# Designing a minibinder against a Bdellovibrionales ankyrin repeat domain-containing protein

The target was an ankyrin repeat domain-containing protein from Bdellovibrionales, possibly a single domain of it.

Target sequence: MLKGFNSDVEFDGRTYHVQTEDWGQRNPFLVSRVFLHGAVLRTLKTSYTDVLPEALAKDKQALHLAMELQHQKILDLLLSGKLVN

Starting binder: DDELLELQIGIFRRAFPPRTAARLARKLRRAHRRLRKLYSGQAFRMAMRKTFLRIVAEQERRERQ

Co-folded model of the target and the binder:
């Protein structure tokens, strides 16, 4: 289980919290959640093999790279207004 | 800078046979030289991560054929 990412992002006068987690090899998903005022607005769940080839799905450094990229994609979508509108 | 590149090359060496890992490392080093001229900071690190995953995906497709 890898250390995740947390970011606060302002868009359209609101502050969103975005969290990306690794659920570990027993539940092999990278999960991002977008919060507003403590309520979950969106959840994005991707399997390890959706984002990495099988050869790398157990490599911690490769998973961390994939997790960071997913986190940044969520931030980009939020800031462009495409995630919550 | 060079720390992220060496980390990614290390992943190649763990995951692939030596000749394949060397070829993928050469591809990544070429991209590193180009990307560091175009980006800095977080933009550079994100571009390197994206390139790494693209290279791996291309290699996996090659191995399935």
């Amino acid at each position: 289980m890898l250390k995740g990412f947390n970011s606060d992002v302002e868009f359209d006068g609101r502050t969103y919290h975005v969290q990306t987690e690794d659920w570990g090899q027993r539940n092999p998903f990278l999960v991002s959640r977008v919060f507003l005022h403590g309520a979950v607005l969106r959840t994005l769940k991707t399997s390890y093999t959706d984002v990495l080839p099988e050869a790398l799905a157990k490599d911690k450094q490769a998973l961390h790279l994939a997790m960071e990229l997913q986190h940044q994609k969520i931030l980009d979508l939020l800031l462009s207004g495409k995630l919550v509108n | 800078d060079d720390e992220l590149l060496e980390l990614q090359i290390g992943i190649f060496r763990r995951a692939f046979p030596p000749r394949t890992a060397a070829r993928l490392a050469r591809k990544l080093r070429r991209a590193h030289r180009r990307l560091r001229k175009l980006y800095s900071g977080q933009a550079f690190r994100m571009a390197m991560r994206k390139t790494f995953l693209r290279i791996v995906a291309e290699q996996e497709r090659r191995e399935r054929q």

All structures and binding effects described here were predicted by computation; none was measured in a laboratory.

## 1. A15F

In the starting design, the first parent, A15 on helix 1 lay against target L56. Computed binding went down when it became phenylalanine, and the parent was kept. The mutant could not be placed reliably on the target, perhaps because the ring needed more room than a methyl group's site offered.

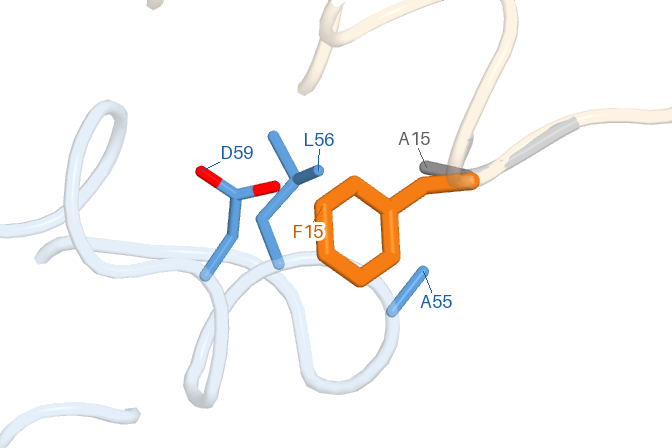
A15F laid onto the parent's pose near target A55, L56 and D59, with the old side chain gray, the new one orange and target residues blue. Dashes in these pictures mark polar contacts in a single prediction; the text goes by what most predictions agree on, which may be fewer bonds.

## 2. I11Y

Binder I11, also on helix 1, nestled among target L56, D59, Q61 and A62. Tyrosine here was expected to reduce affinity and was dropped. No dependable binding arrangement emerged, suggesting that the long, polar-tipped ring fitted this hollow poorly.

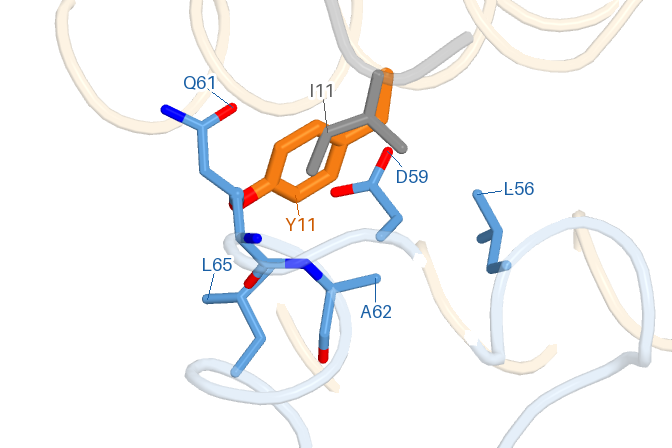
I11Y with target L56, D59, Q61, A62 and L65.

## 3. E6R

E6 on binder helix 1 had no consistent contact with the target. Reversing its charge left computed binding about the same, and the parent stayed. Arginine found no steady partner either, which probably explains the indifference.

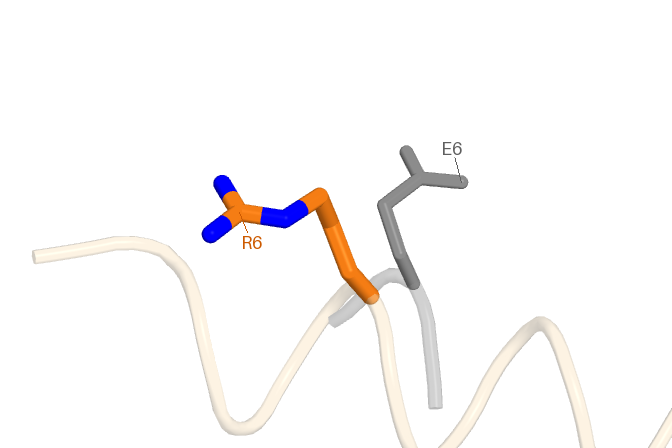
E6R, with no target residue near enough to draw.

## 4. V56D

V56 on binder helix 3 rested against target P53 and L56. With aspartate, computed binding fell, so valine remained. The mutant's placement was uncertain. Burying a carboxylate against nonpolar side chains strips away its water without compensation, a likely cause of the loss.

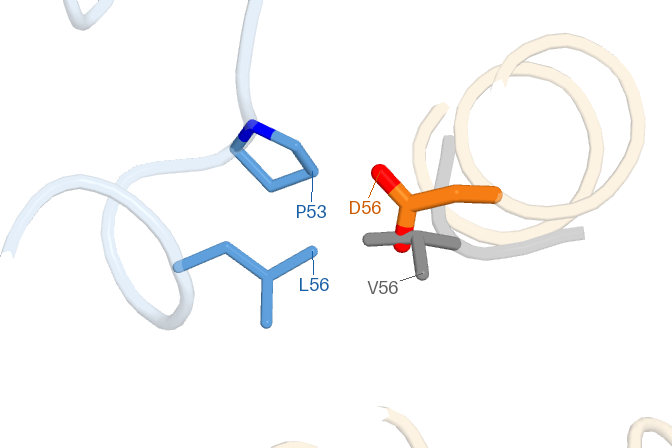
V56D beside target P53 and L56.

## 5. I11T

This change put threonine in place of binder I11, amid target L56, D59, Q61 and A62. Predicted affinity dropped, and the mutant, which had no well-defined bound position, was set aside. Since both a larger and a smaller polar replacement fared worse, the site appeared to favor isoleucine's size and hydrophobicity.

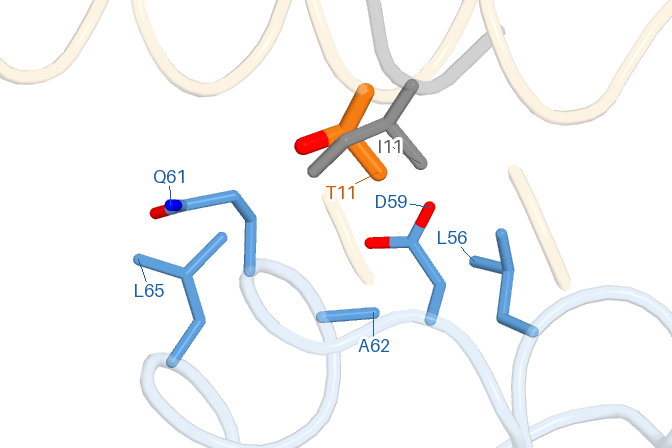
I11T among target L56, D59, Q61, A62 and L65.

## 6. L7E

L7 on binder helix 1 leaned on target Q61. Glutamate made little difference to computed binding and was not adopted. It still touched Q61, while binder Q8 gained contact with target L65. A polar neighbor such as glutamine can plausibly accommodate either side chain.

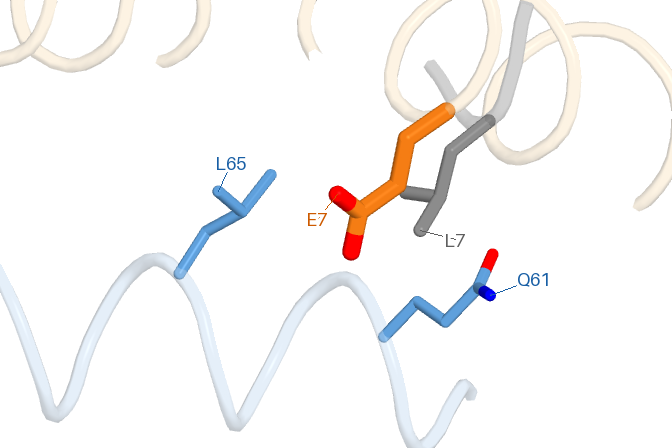
L7E near target Q61 and L65.

## 7. R49Y

R49 on binder helix 3 lay along target L65 and E68, forming a salt bridge with the latter. Computed binding went up with tyrosine, and this mutant became the parent.

Y49 touched target L65 and L69, and the ring probably suited these leucines better than a charged group had. Target E68 found other partners, a salt bridge from binder R45 and a hydrogen bond from binder Q42, although binder F52 lost contact with target L65.

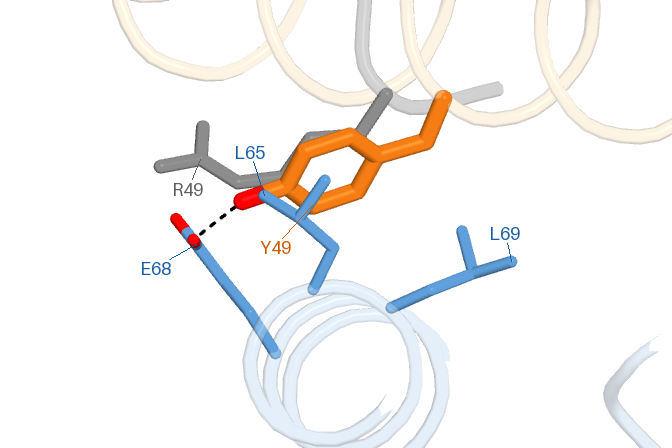
R49Y facing target L65, E68 and L69.

## 8. F52Y

In the new parent, F52 on helix 3 touched target L56. Adding a hydroxyl left predicted affinity essentially level, so phenylalanine stayed. Y52 reached target L56 and L65, and binder L4 and F16 met target L65 and A55, respectively. Losses may have offset these gains: binder I11 parted from target L56, and binder Q42 and M46 from target E68.

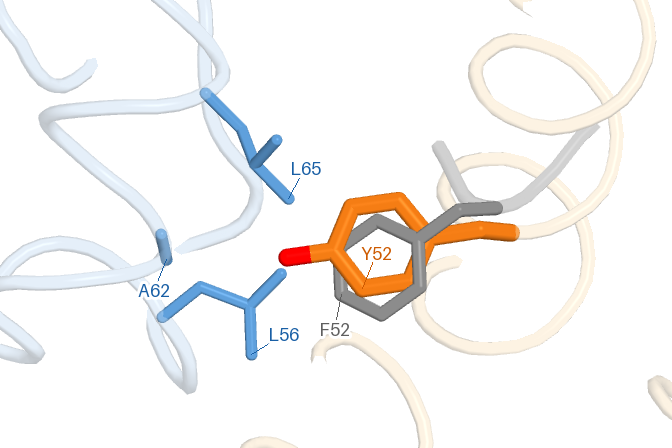
F52Y with target L56, A62 and L65.

## 9. Y49I

Binder Y49, lying against target L65 and L69, was changed to isoleucine. This was expected to enhance affinity greatly, and the mutant became the parent.

I49 touched the same leucines. Binder F16, R45 and F52 gained packing against target A55, E68 and L65, respectively, while binder Q42 lost its hydrogen bond to target E68. The progression from arginine through tyrosine to isoleucine suggests that a compact hydrophobic side chain fitted best, perhaps letting its neighbors settle closer.

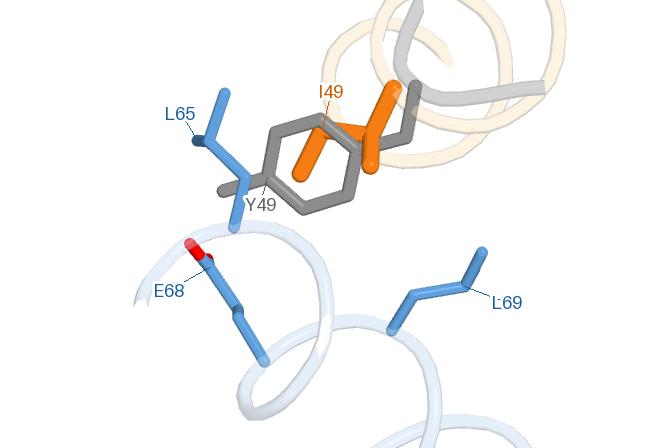
Y49I facing target L65, E68 and L69.

## 10. F16E

F16, in a binder loop, touched target A55. Computed binding hardly moved with glutamate, and the parent was retained. E16 made no lasting contact, and binder E60 lost its packing against target E54 and its hydrogen bonds to the backbone of E54 and A55. The contacts do not explain why these losses cost so little.

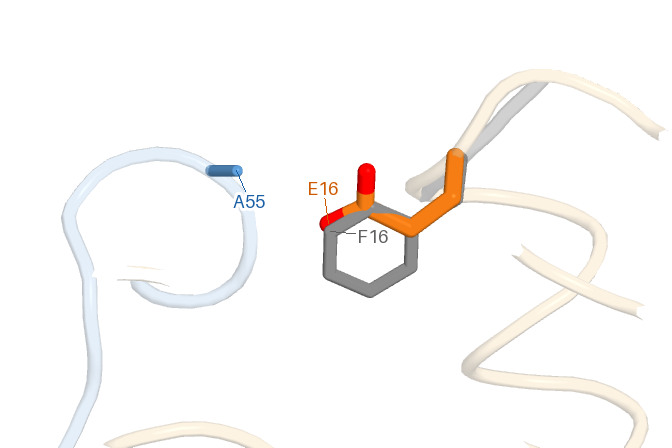
F16E near target A55.

## 11. L4P

L4, early in binder helix 1, contacted target L65 in the parent. Proline sent computed binding sharply down and was rejected. No convincing complex was predicted. Proline lacks the amide hydrogen used in helical hydrogen bonding, so it may have distorted the helix as well as removing a hydrophobic contact.

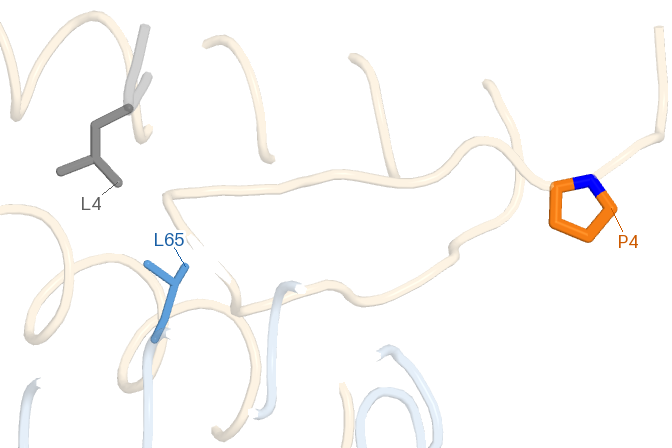
L4P laid onto the parent's pose beside target L65.

## 12. Q42W

Q42 on binder helix 3 touched target Q72 and hydrogen-bonded to it. Tryptophan was expected to reduce affinity, so glutamine stayed. W42 kept both interactions and also reached target E68, so the contacts alone do not account for the decline. A large ring may simply have suited this polar spot less well.

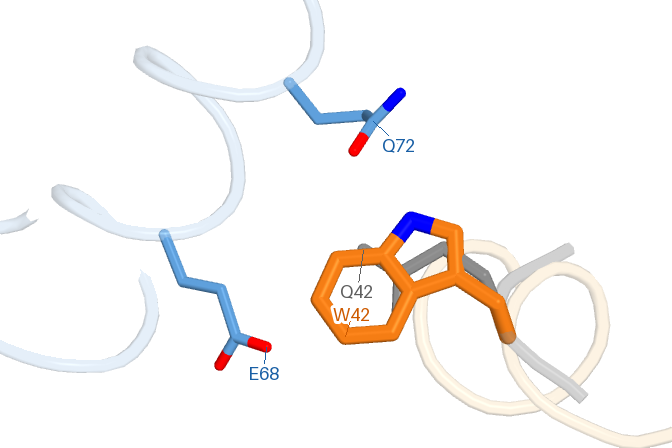
Q42W with target E68 and Q72.

## 13. R14Y

R14 on binder helix 1 formed a salt bridge with target D59 and a hydrogen bond with target Q61. Computed binding fell steeply with tyrosine, and the change was discarded. Y14 had no steady partner, and binder I11 lost touch with target D59. Arginine's charge and reach probably anchored this part of the interface.

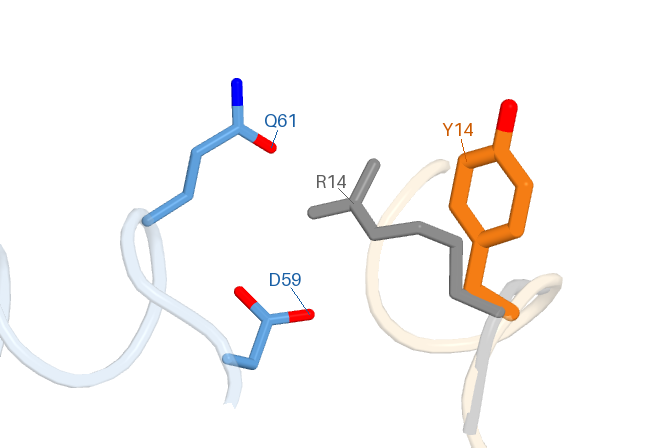
R14Y near target D59 and Q61.

## 14. A57G

A57 on binder helix 3 only grazed target P53. Predicted affinity was much the same with glycine, and the parent stood. G57 was similarly marginal to the interface, and binder F16 lost contact with target A55. The methyl group apparently contributed little.

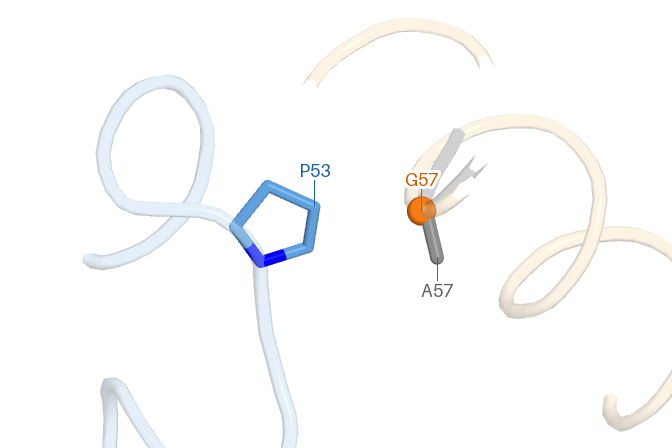
A57G beside target P53.

## 15. K37R

K37 on binder helix 2 made no regular contact with the target. Arginine had no appreciable effect on computed binding and was not carried forward. It kept the positive charge and likewise stayed out of the interface, presumably leaving the binding surface undisturbed.

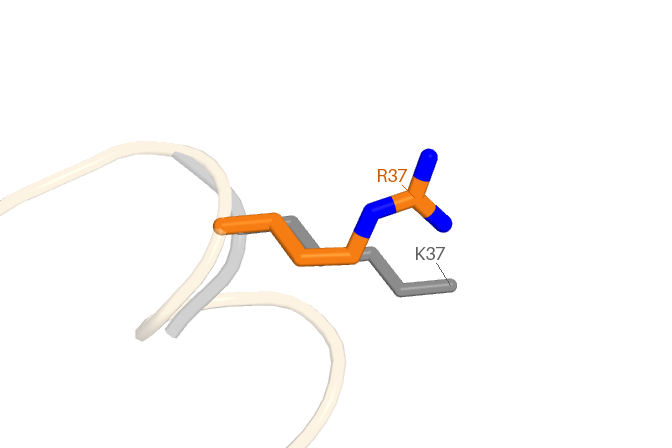
K37R, with no target residue close enough to show.

## 16. E60Q

E60 on binder helix 3 lay against target P53 and E54 and hydrogen-bonded to the backbone of target E54 and A55. Computed binding held steady with glutamine, leaving the parent in place. Q60 preserved all these interactions, which suggests that they needed a hydrogen-bonding group but not a negative charge.

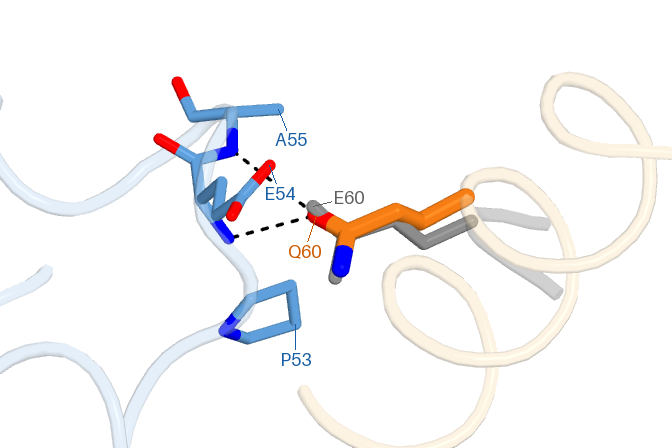
E60Q with target P53, E54 and A55.

## 17. F52L

Binder F52 now contacted both L56 and L65 of the target. Changing it to leucine raised computed binding, and the mutant became the parent. L52 only brushed target L65, so direct contacts do not explain the gain. As phenylalanine and tyrosine had performed alike in an earlier parent, removing aromatic bulk may have eased the fit of surrounding residues.

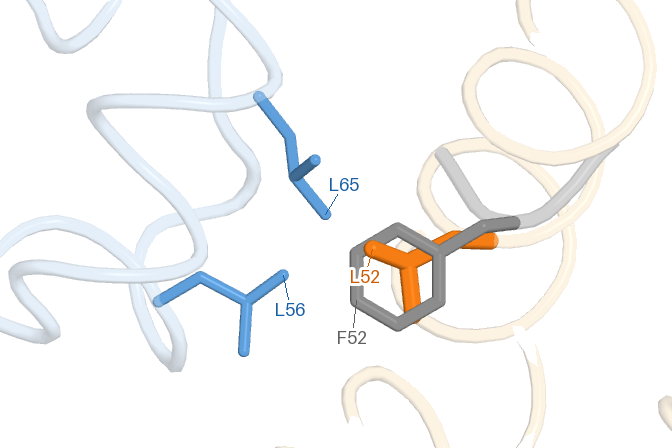
F52L near target L56 and L65.

## The final design and what the target favors

The best design carried R49I/F52L, and its predicted binding was far better than that of the start.

Final binder: DDELLELQIGIFRRAFPPRTAARLARKLRRAHRRLRKLYSGQAFRMAMIKTLLRIVAEQERRERQ

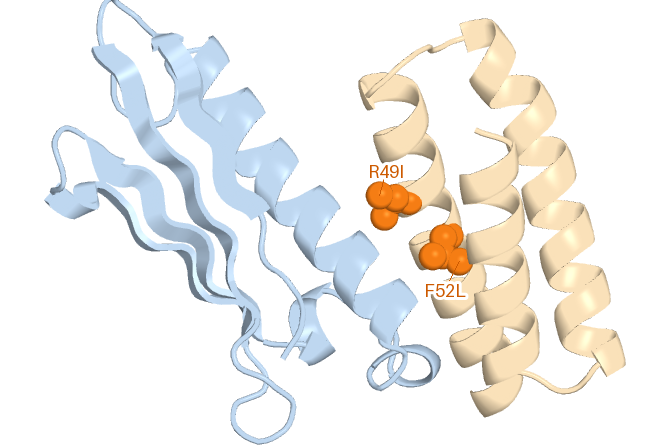
The final complex, with the target pale blue, the binder pale orange and the side chains changed by R49I/F52L as orange spheres.

The predictions favor compact hydrophobic side chains facing the surface formed by target P53, L56, A62, L65 and L69. On the binder, that means isoleucine at 11 and 49, valine at 56, and leucine in preference to an aromatic ring at 52. Binder M46 also lay against target L69, but was never varied.

Among polar interactions, they most clearly favor binder R14 paired with target D59. Glutamine suited binder position 42, opposite target Q72, and either glutamate or glutamine served at 60, beside the backbone of target E54 and A55. The final model also paired binder R45 with target E68 and binder R64 with target E54, though neither salt bridge was tested separately. Binder positions 6, 7, 16, 37 and 57 tolerated the changes tried.

The predictions argue most strongly against proline at binder position 4 and against trading R14 for tyrosine. They also disfavor bulky rings at 11, 15 and 42, and polar or charged groups at 11 and 56. Matching each side chain's size and chemistry to its site appeared to matter more than adding contacts.